Minibinder variants against an IMPACT family protein

Target, an IMPACT family protein from Gammaproteobacteria: MEEYSVPAQPCSAELEIKRSRFIAYLQPASDRSQALAALQTVREQHPQARHVCWAYIAGSPTTTVRSMSDDGEPSGTAGRPMLAVLEHSGLGEVIVAVVRYFGGIKLGMGGLQRAYSDAVSLVLADCTVQTRLQLAAAVIRCGFAHEAQVRHLVEQLGGVVEGAQYAAGVTLPVLVPAAEKTVFTRDLASISSGAAICDWQR

Starting binder: MIVRFEEDPDGNAEPEIRTENGRPVVTIRIPRGSRRGVARRLAALRRFARGRLTRRQIEFLERLARRAADYFA

The two are predicted to dock like this:
């Protein structure tokens, strides 16, 4: 996966079924800390809510930094269905929280599962997205004479130089868009006459 | 967007679209036990939603409404 979609801004939606309200809040979350902060904001907006169920994917769509919670709803009725919808969406860097207010008419466990899934699907339909590039990390070793051209190449391809160490030569940790790895390796060899070494960190 | 599903035991109520605080509020009335009534509701929804909802929102609401009968069956 070389690029993926992320939420461009927060959004919300509400589903009402049998007088029960399911209020979905979707927010960007690039890591676990941002996801938990977003959840705290939702809890502060609904201090009387008995349950705030949630799911997040706090990184690329393939990240292991993902989780969910039923927050006291019957096991498997909220968090798991919500995470499944997020996983199918292909989005990364996202948290969704759903606050339910009981309307006096029970939905049953199947109805709850469906309602939580539908609430997430609804807020995703309202969500605007932007493109995130998958970045690959590398360590570049080069001579002092080549440093400026290497830095320029990294920036030219949309990457970032994260630092520098200077000893017998120059060591540059960099991030390069995954889609540009082949071009970067080729062009690095060209500008350094094959002298620069690129060590991809996976 | 806010979506409400209500029972419609008489089977003749049309969908309603309002704007509340800048947000669309869509009420879809579902006849008890009838999937054919859902199809008629979807045609009415598309007609009333023109110019009020995006094409993406309308398509999603159509998919959601087809599943909504299960809440009232």
């Amino acid at each position: 996966m070389e690029e993926y979609s992320v939420p461009a801004q927060p959004c919300s939606a509400e589903l009402e079924i049998k007088r029960s309200r399911f209020i979905a809040y979707l927010q960007p979350a690039s890591d676990r800390s941002q996801a938990l902060a977003a959840l705290q904001t939702v809890r502060e907006q609904h201090p009387q809510a008995r349950h705030v169920c949630w799911a997040y994917i706090a990184g690329s769509p393939t990240t292991t930094v993902r989780s969910m919670s039923d927050d006291g709803e019957p096991s498997g009725t909220a968090g798991r269905p919500m995470l499944a919808v997020l996983e199918h969406s292909g989005l990364g860097e996202v948290i969704v929280a759903v606050v339910r207010y009981f309307g006096g008419i029970k939905l049953g466990m199947g109805g709850l599962q469906r309602a939580y899934s539908d609430a997430v699907s609804l807020v995703l339909a309202d969500c605007t997205v932007q493109t995130r590039l998958q970045l690959a990390a590398a360590v570049i070793r080069c001579g002092f004479a080549h440093e400026a051209q290497v830095r320029h190449l990294v920036e030219q391809l949309g990457g970032v130089v994260e630092g520098a160490q200077y000893a017998a030569g120059v060591t540059l940790p960099v991030l390069v868009p995954a889609a540009e790895k082949t071009v970067f390796t080729r062009d690095l060899a060209s500008i350094s006459s094959g002298a620069a070494i690129c060590d991809w960190q996976r | 967007m806010i979506v409400r599903f209500e029972e419609d035991p008489d089977g003749n109520a049309e969908p309603e679209i309002r704007t509340e605080n800048g947000r669309p509020v869509v009420t879809i009335r579902i006849p008890r036990g009838s999937r054919r009534g859902v199809a008629r509701r979807l045609a009415a929804l598309r007609r009333f939603a023109r110019g009020r909802l995006t094409r993406r929102q309308i398509e999603f609401l159509e998919r959601l409404a087809r599943r909504a009968a299960d809440y009232f069956a």

All structures and binding effects described here were computed, and none was tested experimentally.

1. Y71->L changed a tyrosine in the binder's second helix that lay against target I17, G111, R114 and A115. Its hydroxyl hydrogen-bonded to D118 and the backbone of R114 and A115, and its own backbone to target K18. Computed binding stayed about level, so the start remained the running best. Leucine kept the I17 and K18 contacts, while binder R67 and F72 gained packing on target D118 and I17, respectively, which may have offset the loss of the ring.

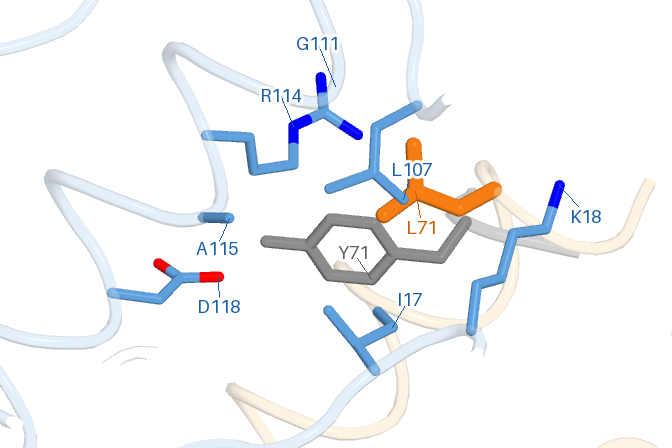
Y71->L, with the old side chain gray, the new one orange and target residues, including I17, R114, A115 and D118, blue. Dashes in these pictures mark polar contacts in a single prediction; some don't hold up in repeat predictions, and the text doesn't count them.

2. I30->A shortened a residue in the binder's third strand that had no lasting contact with the target. The edit was predicted to strengthen binding, and the variant became the running best. Alanine also stayed clear of the target, and binder R56 lost its hydrogen bond to the backbone of target A125. The contacts did not explain the gain.

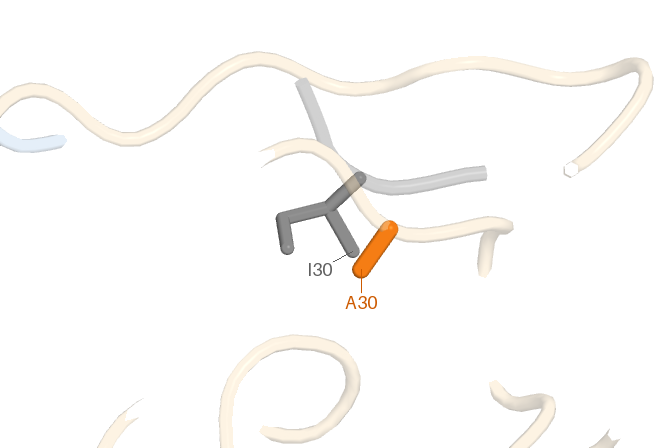
I30->A, with no target residue near enough to show.

3. F60->N replaced a ring in the binder's second helix that rested on target S121, L122 and A125. Computed binding went up, and the edit was carried forward. Asparagine still touched S121 and A125 but not L122, and binder D70 gained packing against target R114. A smaller side chain may have let the binder's helix sit more comfortably against the target's.

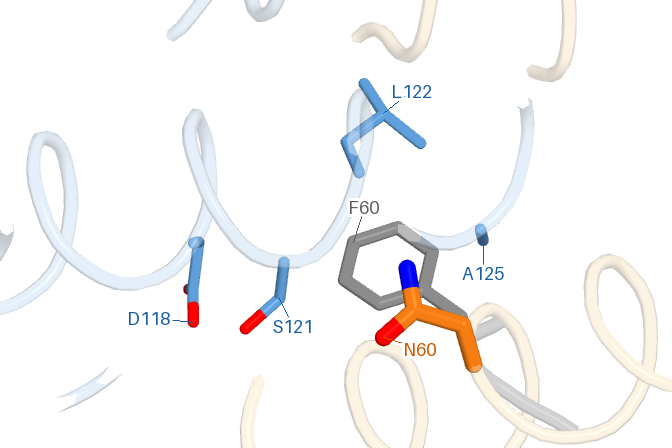
F60->N beside target D118, S121, L122 and A125.

4. R4->N changed an arginine in the binder's first strand that lay along target E16 and formed a salt bridge with it. The variant was predicted to bind more weakly than the running best and was dropped. Short, neutral asparagine scarcely reached E16, so the lost charge pairing was the likely cause.

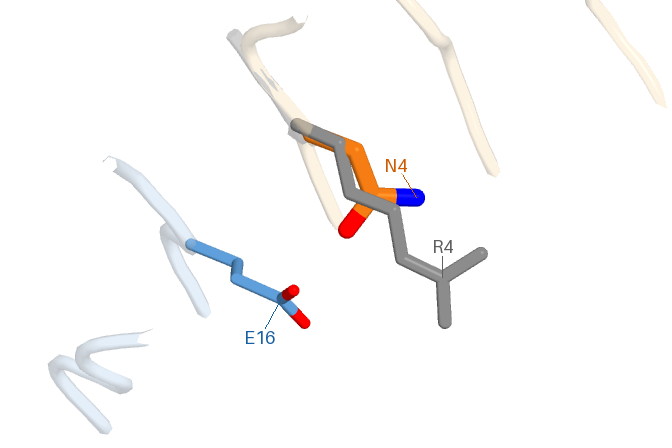
R4->N next to target E16.

5. D70->E lengthened an acidic residue in the binder's second helix that touched target R114 and hydrogen-bonded to it through the binder backbone. The edit was predicted to make little difference and was not kept. Glutamate stayed against R114 without the hydrogen bond. Either acid could plausibly complement this arginine.

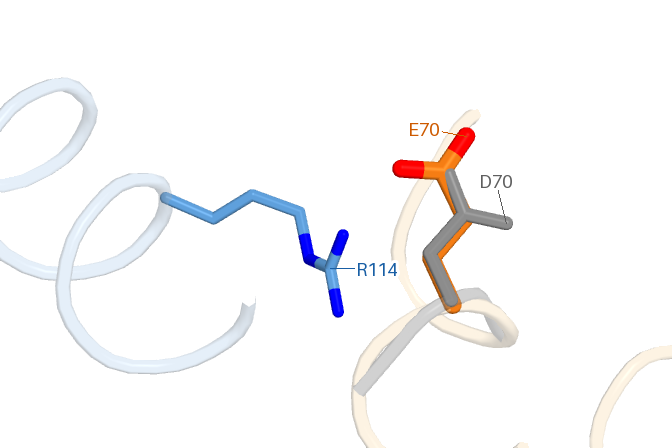
D70->E next to target R114.

6. Y71->Q replaced the binder tyrosine, then nestled against target I17, R114 and A115 with its hydroxyl bonded to the target helix. The result was a large predicted loss, and the running best stood. Glutamine retained only the I17 contact and the backbone bond to target K18, while binder N60 and D70 lost their packing on target S121 and R114. A flexible amide probably made a poor substitute for a broad nonpolar ring.

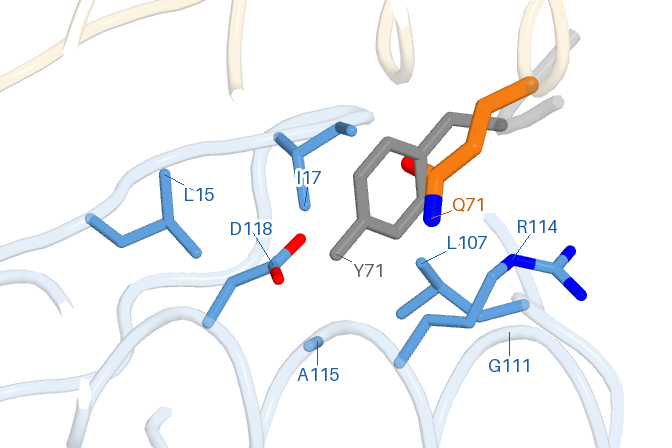
Y71->Q among target residues including I17, R114, A115 and D118.

7. I2->V trimmed a residue in the binder's first strand that leaned on target E14. Computed binding hardly moved, and isoleucine stayed. Valine made the same contact, suggesting that either beta-branched side chain suited this strand position.

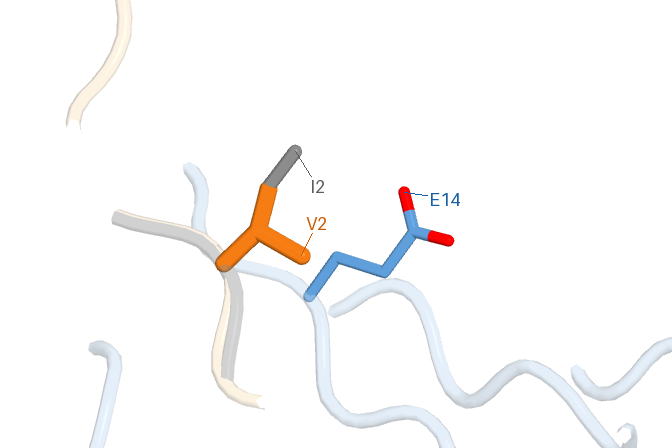
I2->V next to target E14.

8. I2->K + Y71->V changed both the binder residue touching target E14 and the tyrosine set between target I17 and the helix carrying R114 and A115. The pair was predicted to weaken binding and was discarded. Lysine added salt bridges to target E14 and E16, but valine touched only I17, and binder R67 came close to the like-charged target R114. Losing the tyrosine's contacts may have outweighed the new bridges, though neither edit was tried alone.

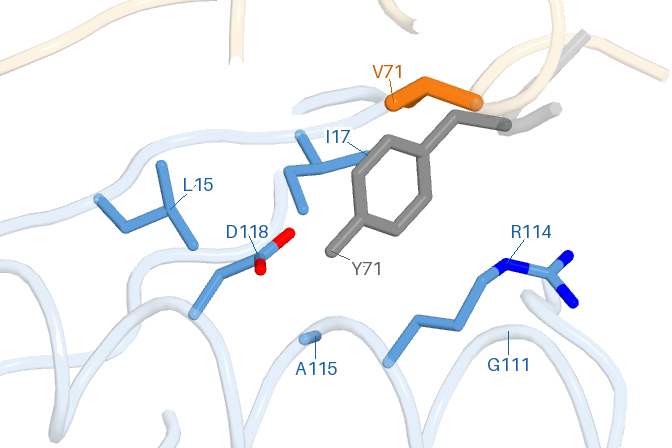
Y71->V among target residues including I17, R114, A115 and D118.

9. F5->L + R55->E changed a ring in the binder's first strand that touched target L15 and I17, and an arginine in its second helix with no persistent target contact. This variant was predicted to bind more tightly and became the running best. Leucine preserved the nonpolar contacts and the backbone pairing with target E16, while E55 stayed off the interface. Binder Y71 gained contact with target G111, and binder D70 lost packing on target R114. A better strand fit or a less positive binder surface could have contributed, but the two edits' effects could not be separated.

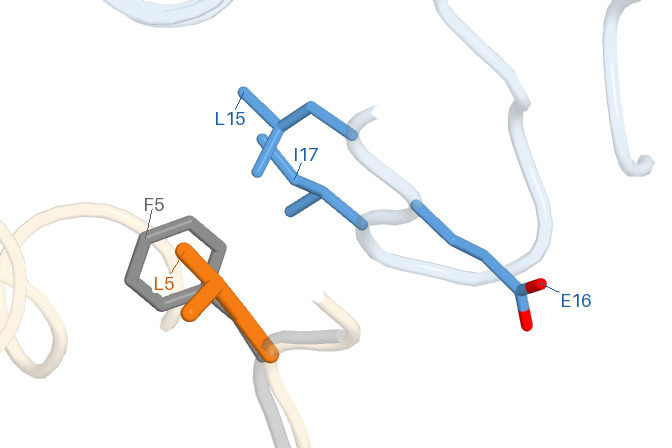
F5->L beside target L15, E16 and I17.

10. Y71->E put an acid in place of the binder ring that now touched target I17, L107, G111, R114 and A115. Computed binding went down sharply, and the edit was rejected. Glutamate formed a salt bridge with R114 and kept the I17 contact and the backbone bond to target K18, but lost the tyrosine's other interactions. The bridge probably could not repay the lost packing and the cost of placing a charge in a partly nonpolar site.

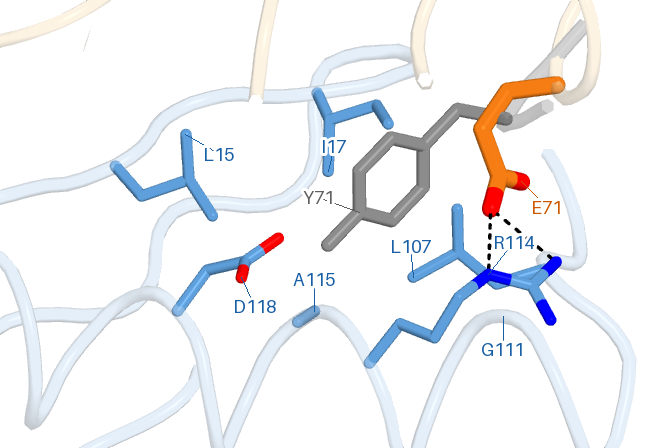
Y71->E among target residues including I17, L107, R114 and D118.

11. F72->E replaced a phenylalanine at the end of the binder's second helix that lay against target K18. The edit was predicted to be very harmful and was not kept. Glutamate still touched K18, and both it and binder E7 formed salt bridges there, but binder Y71 lost its backbone bond to that lysine. The ring may have held the helix end in place better than charge pairing could.

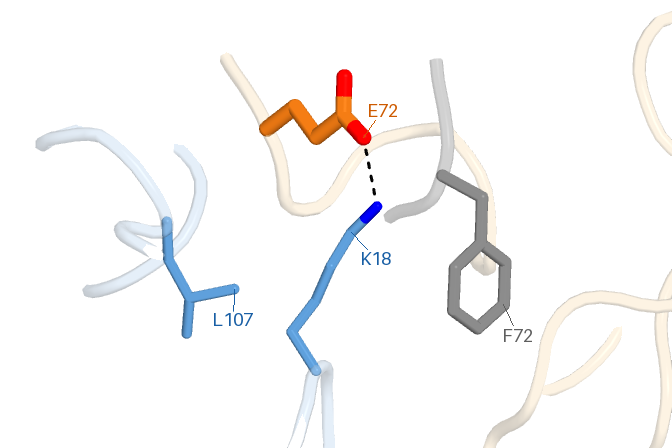
F72->E near target K18 and L107, with the old binder superimposed on the new pose.

12. L64->H changed a leucine in the binder's second helix that sat against target D118. A large predicted loss left the running best unchanged. Histidine still touched D118, and binder R67 gained a salt bridge to it, but binder M1 and N60 lost their packing on target L122 and S121. The rigid, polar ring may have fitted poorly between the helices.

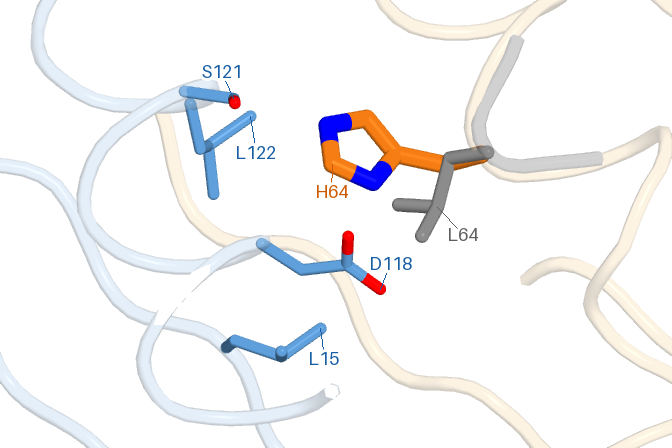
L64->H beside target L15, D118, S121 and L122.

13. R23->P + Y71->E replaced a binder arginine that hydrogen-bonded to the backbone of target S12, along with the tyrosine spanning target I17, L107 and the adjoining helix. The variant was predicted to bind far more weakly and was dropped. Proline made no lasting target contact, and glutamate bridged to target K18 and R114 while losing most of the ring's packing. Y71->E alone had already caused a large predicted loss, so proline's share was unclear.

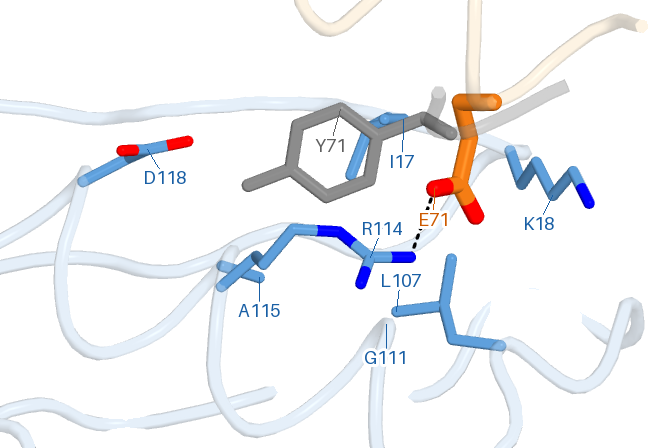
Y71->E among target residues including I17, K18, R114 and D118.

14. N60->V + D70->E changed a binder asparagine resting on target S121 and A125 and an aspartate that by then only grazed target R114. Computed binding was about the same, and neither edit was kept. Valine added contact with target L122, glutamate formed a salt bridge with R114, and binder R67 formed one with target D118. Valine may simply have been another adequately small residue, and the bridges may have been too exposed to water to add much.

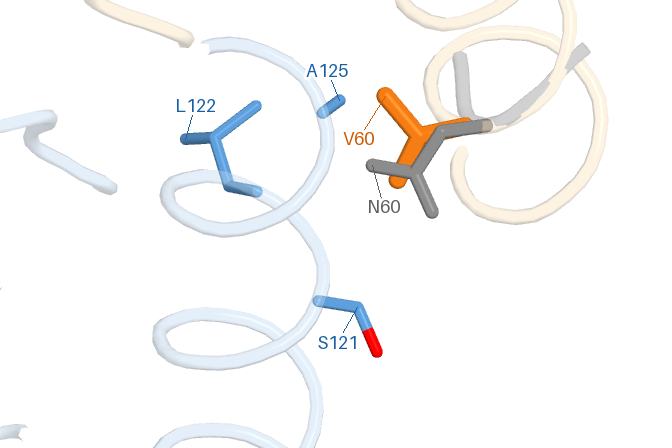
N60->V beside target S121, L122 and A125.

15. L45->I altered a residue in the binder's first helix that made no sustained target contact. The edit was predicted to be harmless but brought no clear gain, so leucine stayed. Isoleucine also remained off the interface, though binder R67 gained a salt bridge to target D118. So conservative a swap probably disturbed the fold little.

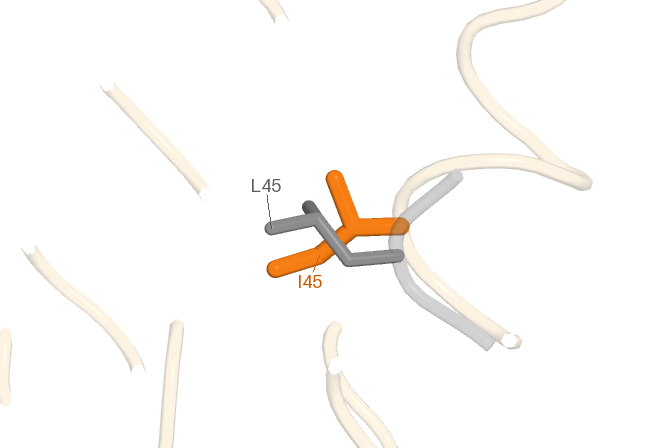
L45->I, with no target residue close enough to appear.

The best design overall carried I30->A + F60->N + F5->L + R55->E. It had a confidently modeled interface and was predicted to bind far more tightly than the start.

Final binder: MIVRLEEDPDGNAEPEIRTENGRPVVTIRAPRGSRRGVARRLAALRRFARGRLTERQIENLERLARRAADYFA

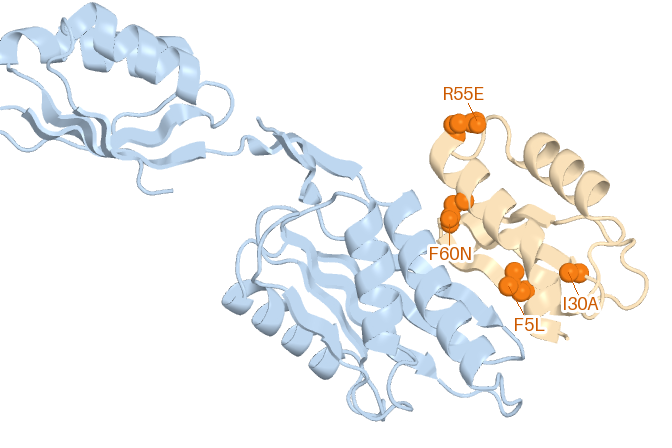
The final complex, with the target pale blue, the binder pale orange and side chains that differ from the start as orange spheres.

Taken together, the predictions favored a binder that paired one strand with the target's edge at E14 and E16 and laid a helix along the target helix. On the binder strand, nonpolar M1, V3 and L5 covered target L15, I17 and L122. Position 2 accepted isoleucine or valine, and position 4 preferred arginine, whose long, positive side chain reached target E16. Binder R23, R56 and Q57 supplied hydrogen bonds at target S12 and around D126, although their contributions were not isolated.

On the binder helix, the predictions favored a compact residue at 60, leucine over histidine at 64, and phenylalanine over glutamate at 72. Position 71 needed a sizeable, mostly nonpolar side chain: tyrosine made the most extensive contacts, but leucine did about as well on the starting design. Away from the interface, alanine at 30 was favored for reasons the contacts did not reveal. The predictions argued most strongly against the polar or charged replacements tried at binder 64, 71 and 72, even when they created new salt bridges.